Nanobody variants against bacterial peptide deformylase

The target is bacterial peptide deformylase: MAIREIIKYGHPVLRMKAKPVEKIDDTINILVEDMIDTMIAAEGIGLAATQVAELVSVCIVNMGLIKEGTPPKAFINPEILKAEGSCVMEEGCLSIPDIREKVTRPEKIRVKYLDLGGVAHEEDCDGMLARVLQHEIDHLNGVLFIDRISPMKRKLLSKKLKKIAEESKIQVATTSAGGL

The starting nanobody, numbered sequentially and not by an antibody scheme, is: QVQLVESGGGLVQAGGSLRLSCAASGRGVKVLAMGWYRQAPGKQRELVAAIFGEMFTAYGDFVKGRFTISRGNAKNTVYLQMNSLSVEDTAVYYCAAFVVDLTVPRLSGAKFHTYWGQGTQVTVSS

The two are predicted to dock like this:
């Protein structure tokens, strides 16, 4: 299994919408395994496929950090059906290094998804799982957590975001989500 | 094995501040998250604050902005800055580290372990 390069802010793939997975095949299984290795190596609690330049609707959560003894879990074609309440949590992103901000999101969600066996699930989530899933599903829709902070706070980050974007130009030259 | 070294507890007057520190060390492991929990006599252990790598910081509801968890410059070190302390904050505070064993196959998701510090007493007097 392999560590994949995490795409940084400024790379156009992070703004693209992931395509639904139509078949859960060996390609998806290998991708999930690589994403889990990549997430753990980067000390993440979640990772979306678009963050590794794969335009498929797959994200993973390191469930062991939420509930001890639980293996990392893949969420295929995840969709938020309902969202309720409001809470504030400080967020960062593996694709936006050295930036952390308070983000307001719904406290509870109802999510549907397929597991790696292709079994459909529909679940109510709250707490850290709800927060992580909302963050990762945003990635699959080309949305970053910096899109959910106040316009004033976003402007204050402009210089840092420019620097990250300049450094990611090499990644753009060497990666292609359009390698279809 | 992971060792956790906690410091910074003690006696403080209400309204005062304390800073707790914790450093985790261990060979062949990767620390994925660190946090602070507390337990008052006769009560269940509860989350105070936790940092999940570079992604999320969580606080217990009772914190209400009074406490701040941060990473130190030293590897696997966290601090808990505790301000506006009240008598209800009196408890033993435990550092926790959530780790994965690097010496096994990369997909060993069942190999996540929680290690706990010995605890440090925080006593807030009126």
């Amino acid at each position: 299994m392999a560590i994949r390069e995490i795409i940084k802010y400024g790379h156009p793939v992070l703004r693209m919408k992931a395509k639904p997975v139509e078949k859960i095949d060996d390609t998806i299984n290998i991708l999930v395994e690589d994403m889990i290795d990549t997430m753990i190596a980067a000390e993440g609690i979640g990772l979306a496929a678009t963050q590794v330049a794969e335009l498929v609707s797959v994200c993973i959560v390191n469930m062991g950090l939420i509930k001890e003894g639980t293996p990392p879990k893949a969420f295929i074609n995840p969709e938020i059906l309902k969202a309720e309440g409001s809470c504030v949590m400080e967020e960062g992103c593996l694709s936006i290094p050295d930036i952390r901000e308070k983000v307001t999101r719904p406290e509870k969600i109802r999510v549907k998804y397929l597991d790696l066996g292709g079994v459909a699930h529909e679940e109510d989530c709250d707490g850290m799982l709800a927060r992580v899933l909302q963050h990762e599903i945003d990635h699959l829709n080309g949305v970053l957590f910096i899109d959910r902070i106040s316009p004033m706070k976003r402007k204050l980050l402009s210089k840092k975001l420019k620097k990250i974007a300049e450094e990611s130009k090499i990644q753009v030259a060497t990666t292609s989500a359009g390698g279809l | 094995q992971v060792q956790l070294v906690e410091s910074g507890g003690g006696l403080v007057q209400a309204g005062g501040s304390l800073r707790l520190s914790c450093a985790a060390s261990g060979r062949g492991v990767k620390v994925l998250a660190m946090g602070w929990y507390r337990q008052a006599p006769g009560k269940q252990r509860e989350l105070v604050a936790a940092i999940f790598g570079e992604m999320f910081t969580a606080y217990g509801d009772f914190v209400k902005g009074r406490f701040t968890i941060s990473r130190g410059n030293a590897k696997n070190t966290v601090y808990l800055q505790m301000n506006s302390l009240s008598v209800e904050d009196t408890a033993v505070y435990y550092c926790a580290a959530f780790v994965v064993d690097l010496t096994v196959p990369r997909l060993s998701g069942a190999k996540f372990h929680t290690y706990w510090g010995q605890g440090t007493q925080v006593t807030v007097s009126s």

Every structure and binding outcome here is a computed prediction, and none has been measured.

What is the expected affinity change for the F112->G variant, in the binder's CDR3? An increase. The phenylalanine rests against target I40, N62, G64 and P72, while the glycine makes no lasting contact. Elsewhere, binder E54 gains a backbone hydrogen bond with target E43, despite their like charges, and binder L32 leaves target L65. The ring may cost more in overall fit than its contacts repay. This variant becomes the baseline, the design on which the next mutation is made and judged.

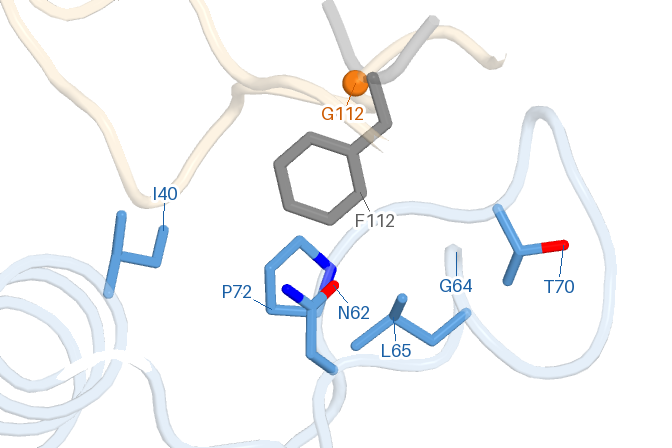
F112->G near target I40, N62, G64 and P72, with the old side chain in gray, the new residue in orange and the target's residues in blue. Throughout, dashed lines are the polar contacts of just the one model drawn; the text follows the consensus of the predictions, so the two can differ.

What's the binding verdict on F56->M, in CDR2? Very unfavorable: much weaker predicted binding. The phenylalanine sits among target I45, M89, E91, M128, R131, V132 and H135. With methionine, the binder cannot be placed reliably on the target. Methionine is also hydrophobic, so this pocket probably needs the shape and rigidity of the ring as well. The baseline keeps F56.

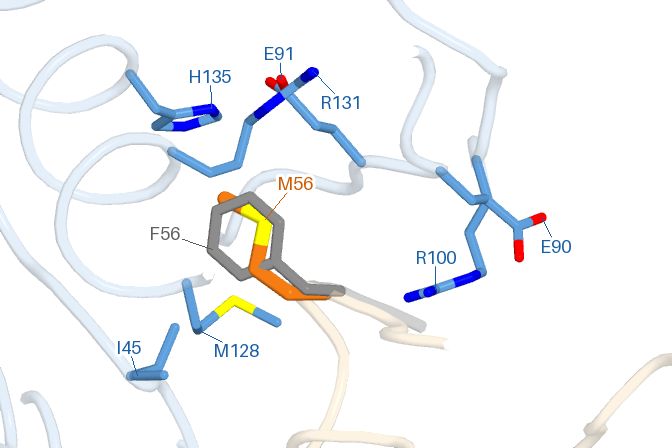
F56->M with target residues including I45, E91, M128, R131 and H135.

Is binding impaired by F98->T, in CDR3? Not at all; it is predicted to be greatly enhanced. The phenylalanine touches target G64 and L65, and the threonine only L65. However, binder L32 and A33 now also reach target L65, and binder K30 meets target I40. The smaller side chain seems to let CDR1 settle against the target. The mutation joins the baseline.

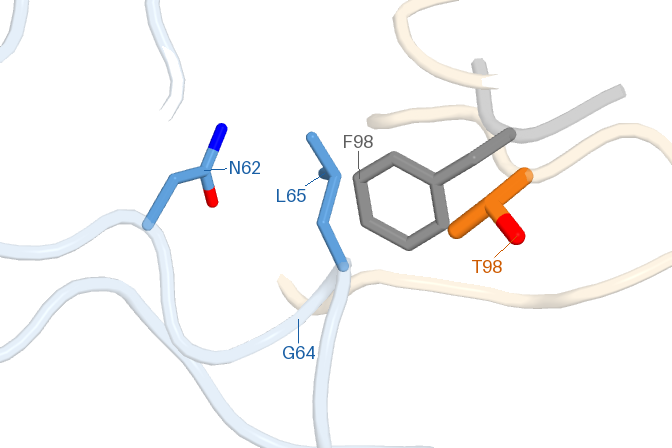
F98->T beside target N62, G64 and L65.

Is there any binding benefit from K30->E, in CDR1? None. It is a serious predicted liability. The lysine lies along target I40, A41 and E43. Glutamate gives up that packing and puts a negative charge near target E43, so repulsion is a likely part of the cost. K30 stays.

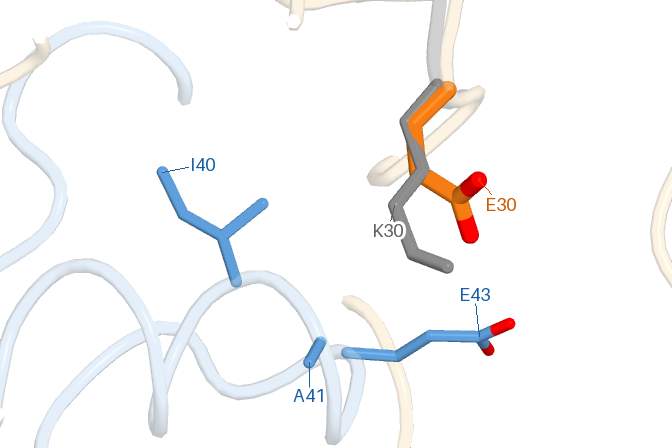
K30->E beside target I40, A41 and E43.

What's the likely effect of H113->D, in CDR3? A large predicted loss in binding. The histidine forms a hydrogen bond to target E68, whereas aspartate confronts that residue with a like charge. Binder K111 and G112 also lose their contacts with target T70, which suggests that repulsion unsettles this stretch of the loop. The baseline is unchanged.

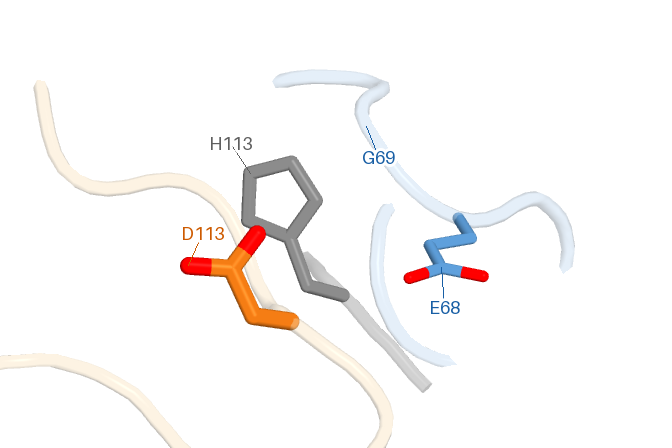
H113->D with target E68 and G69.

Would the S108->T variant, in CDR3, be expected to bind the target less well than the baseline? Yes, weaker binding is predicted. The serine only grazes target E33, I36, P71 and P72. Threonine sits more firmly against target E33 and I36, but the backbone hydrogen bond between binder G112 and target T70 disappears. The added methyl group may improve local packing at the expense of the rest of the loop. S108 is retained.

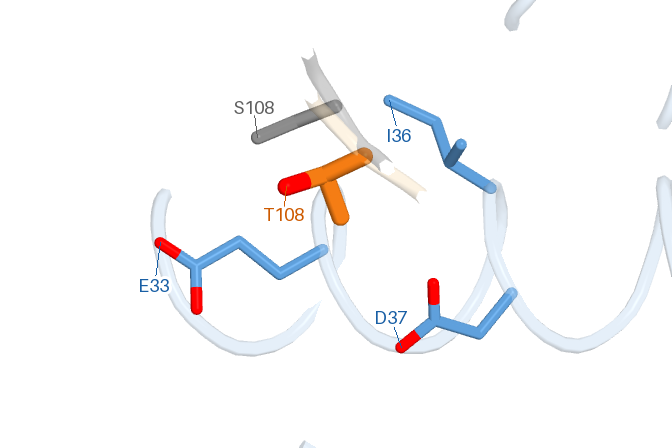
S108->T near target E33, I36 and D37.

What is the expected affinity change for the M55->G variant, in CDR2? A large decrease. The methionine fits against target G44, I45, G46, L94 and H135, and its backbone forms a hydrogen bond with that of target G92. Glycine makes only faint contacts, the binder shifts, and binder K30, L32 and A33 all lose packing. The side chain appears to help hold the whole nanobody in position, and the baseline keeps it.

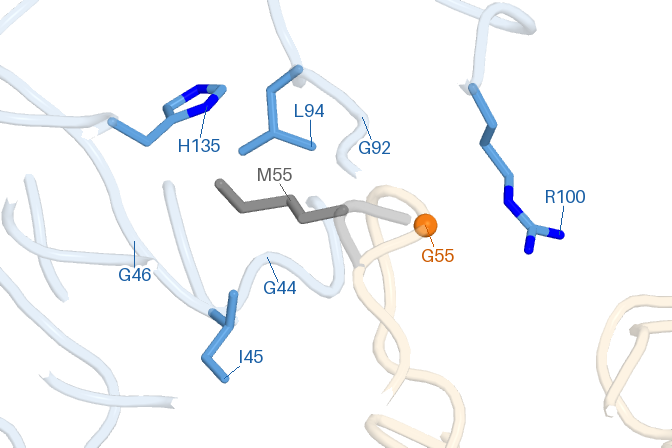
M55->G with target residues including G44, I45, G46, G92 and L94.

What's the binding verdict on G109->D, in CDR3? Favorable: stronger predicted binding. Glycine and aspartate both merely brush target P71, and nothing changes elsewhere, so the contacts do not explain the gain. The mutation is carried forward with F98->T/F112->G.

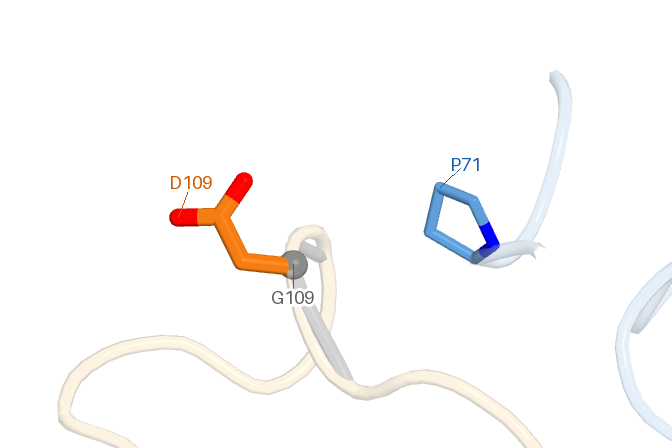
G109->D beside target P71.

Is binding impaired by F56->K, in CDR2? Yes, it is predicted to be severely impaired. The ring that lies against target I45, M89, M128 and V132 is gone, and no dependable binding arrangement emerges. Lysine would bring a flexible, charged chain into a largely hydrophobic pocket bordered by target R131, which is plausibly a poor match in both shape and charge. F56 stays.

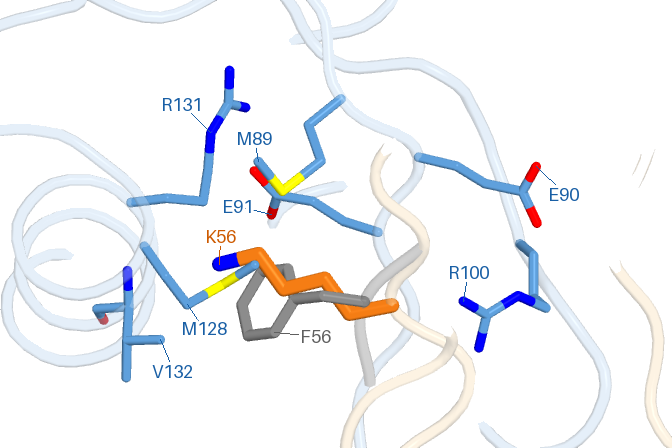
F56->K laid onto the earlier design's pose, with target residues including M89, M128, R131 and V132.

Is there any binding benefit from H113->Y, in CDR3? None. The prediction is a major setback. The histidine forms a hydrogen bond to target E68, but the tyrosine variant's placement is too uncertain for its contacts to be read. The larger ring may not fit here, though that is only a guess. The mutation is dropped.

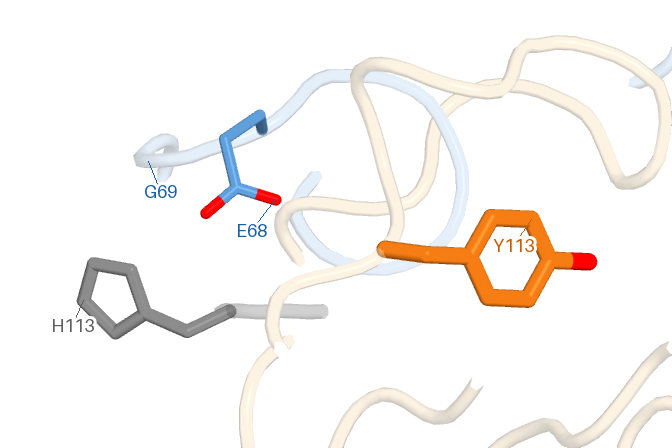
H113->Y laid onto the earlier design's pose, beside target E68 and G69.

What's the likely effect of H113->L, at the same position? No real change in predicted binding. Leucine cannot make the histidine's hydrogen bond and hardly reaches target E68, and binder T114 loses a hydrogen bond to that residue too. These bonds therefore seem dispensable, which points to charge as the trouble with aspartate and perhaps size with tyrosine. The baseline keeps H113.

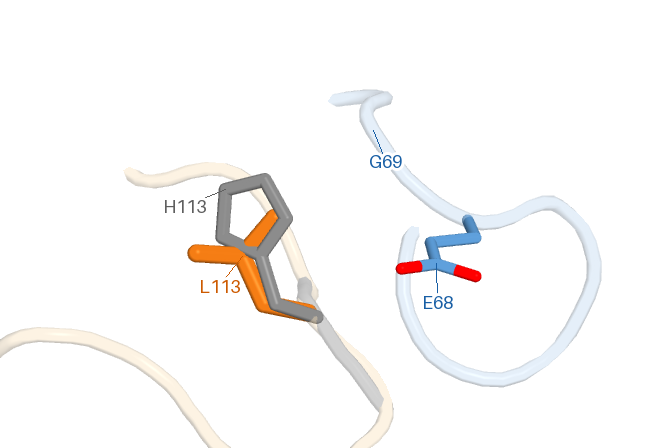
H113->L with target E68 and G69.

Would the R106->K variant, in CDR3, be expected to bind less well than the baseline? No, comparable binding is predicted. Both side chains lie against target M1 and form a salt bridge with target E33, so either positive residue appears to serve. Binder S108 loses its hydrogen bond to target E33 at no evident cost. R106 remains.

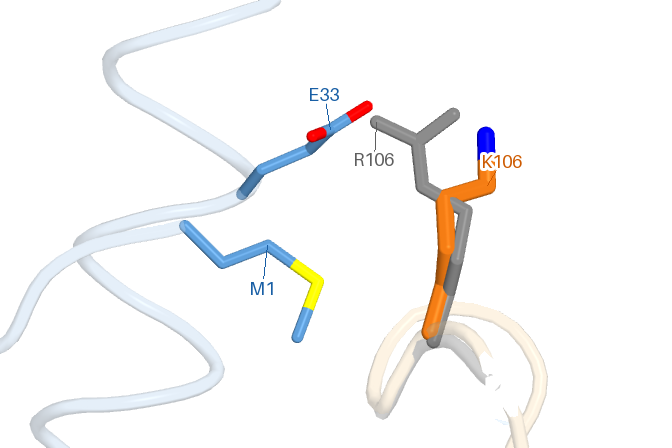
R106->K beside target M1 and E33.

What is the expected affinity change for the G112->Y variant, in CDR3? A large decrease. In the current baseline, the glycine forms backbone hydrogen bonds with target G69 and T70. Tyrosine trades these for a hydrogen bond to target N62 and packing against N62, G64 and L65. Binder T57 and S108 pick up some contacts, but binder A33 leaves target L65 and binder E54 loses its backbone bond with target E43. As with the starting phenylalanine, a ring seems to keep the loop's backbone from lying close to the target. G112 stays.

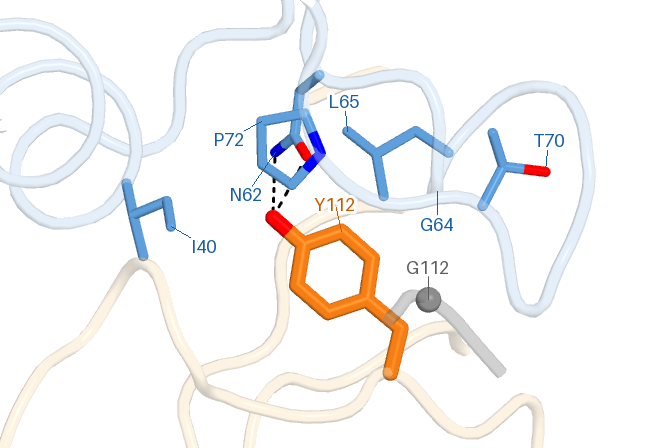
G112->Y with target residues including N62, G64, L65 and T70.

What's the binding verdict on T57->P, in CDR2? Very unfavorable: far weaker modelled binding. The threonine rests on target E90, pairs with it backbone to backbone and forms a hydrogen bond to target R100. Proline scarcely touches either, and the binder moves, losing contacts with target E43 and L65. Proline has neither a backbone NH nor a hydroxyl group, which probably explains the lost bonds. The baseline keeps T57.

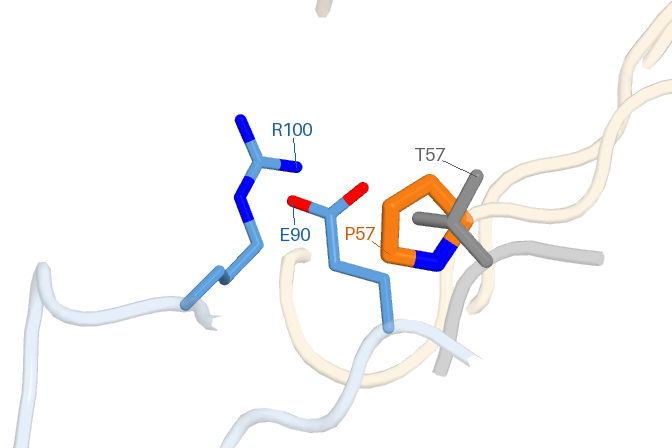
T57->P beside target E90 and R100.

Is binding impaired by M55->D, in CDR2? Yes, it is predicted to be impaired. Aspartate keeps the backbone bond with target G92 and the packing against target G44 and I45, and it adds hydrogen bonds to the backbone of target I45 and G46. However, it loses methionine's packing against target G46 and L94. The new bonds may not repay the lost hydrophobic contact and the cost of burying a charge, although the penalty is smaller than with glycine. M55 is retained.

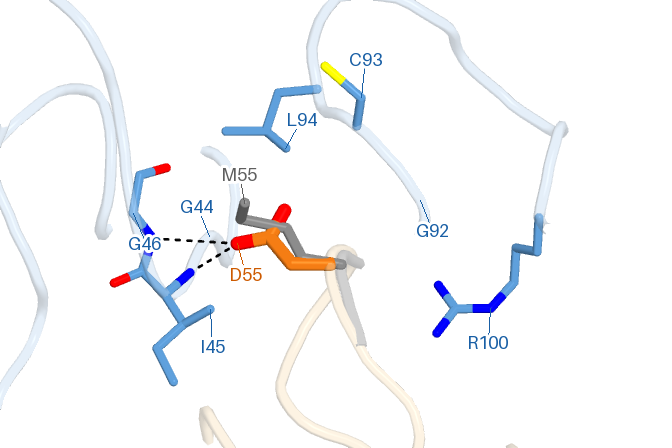
M55->D with target residues including G44, I45, G46, G92 and L94.

Is there any binding benefit from G112->L, in CDR3? None. It is a predicted liability. Leucine reaches target G64 and L65 but gives up the glycine's backbone bonds with target G69 and T70, and binder A33, S108 and K111 lose contacts too. Since leucine, tyrosine and phenylalanine all fare worse than glycine, the problem appears to be bulk in general. The baseline is unchanged.

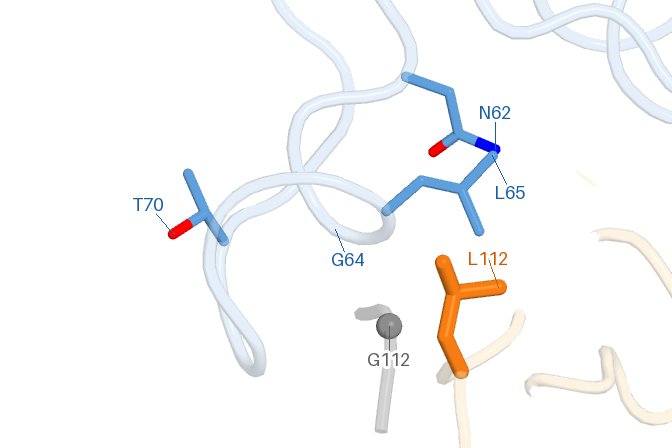
G112->L near target N62, G64, L65 and T70.

What's the likely effect of F52->Y, in CDR2? No real change in binding is expected. Either ring sits against target I45 and M128, and the added hydroxyl group seems to be accommodated without finding a partner. F52 stays.

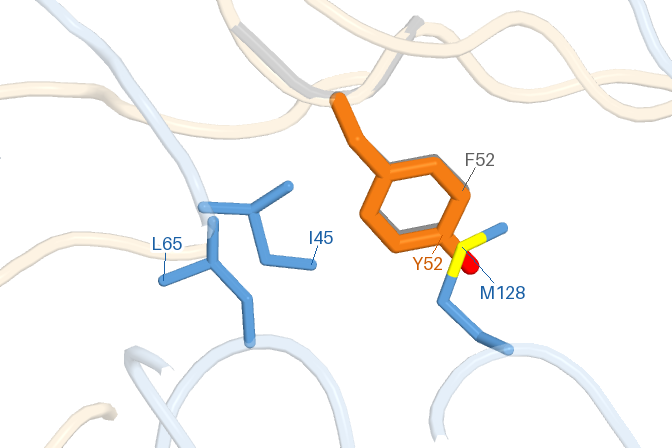
F52->Y beside target I45, L65 and M128.

Would the F56->R variant, in CDR2, be expected to bind less well than the baseline? Yes, much weaker binding is predicted. Phenylalanine fills the pocket around target I45, M128, V132 and H135, whereas arginine yields no trustworthy model of the complex. Arginine has a flat end group, but it is long and charged. Taken with methionine and lysine, it suggests that a flexible chain, charged or not, cannot replace this ring. The baseline keeps F56.

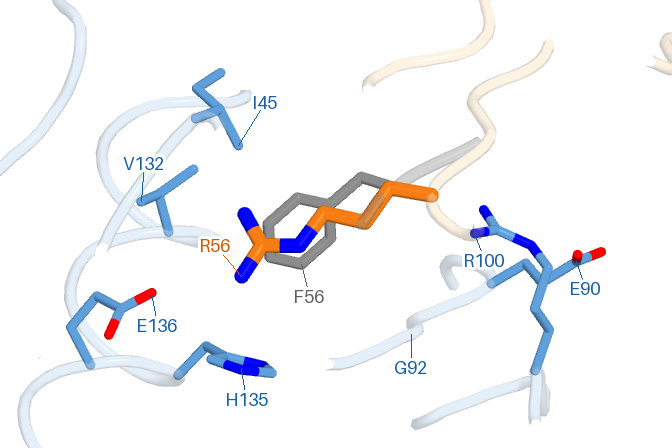
F56->R laid onto the earlier design's pose, with target residues including I45, V132, H135 and E136.

The best design overall carries F98->T/G109->D/F112->G. Its interface is modelled with confidence, and it is predicted to bind far better than the starting nanobody.

Its sequence is: QVQLVESGGGLVQAGGSLRLSCAASGRGVKVLAMGWYRQAPGKQRELVAAIFGEMFTAYGDFVKGRFTISRGNAKNTVYLQMNSLSVEDTAVYYCAATVVDLTVPRLSDAKGHTYWGQGTQVTVSS

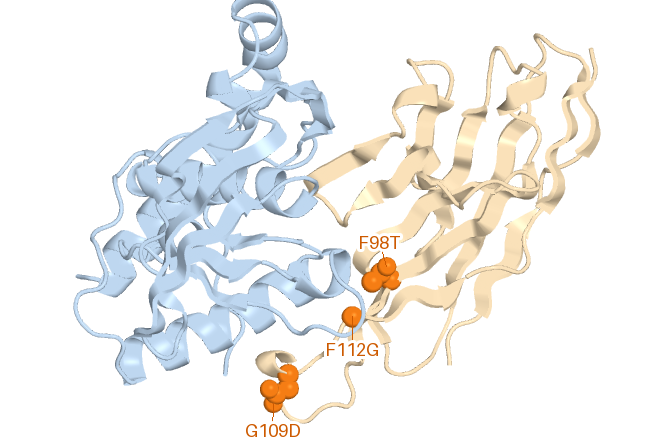
The whole final complex, with the target in pale blue, the binder in pale orange and the side chains that differ from the start as orange spheres.

Against this target, the predictions favor a binder anchored through CDR2. They call for phenylalanine at binder position 56, in the pocket lined by target I45, M89, M128 and V132, and for methionine at 55, reaching target L94. Position 57 suits a residue such as threonine that can pair with the backbone of target E90, while 52 accepts phenylalanine or tyrosine.

In CDR3, the predictions favor small residues: threonine at 98, beside target L65, serine over threonine at 108, and glycine at 112, where the backbone meets target G69 and T70. Aspartate is preferred to glycine at 109, for no clear structural reason. Near the target's acidic residues, they favor lysine at binder position 30 by E43, arginine or lysine at 106 by E33, and histidine or leucine at 113 by E68.

In the binder, the predictions argue against acidic residues at 30, 55 and 113, glycine at 55, flexible chains at 56, proline at 57, bulk at 98 and 112, and tyrosine at 113. Added side-chain contact in CDR3 appears to be a poor trade when it costs the loop its backbone hydrogen bonds to the target.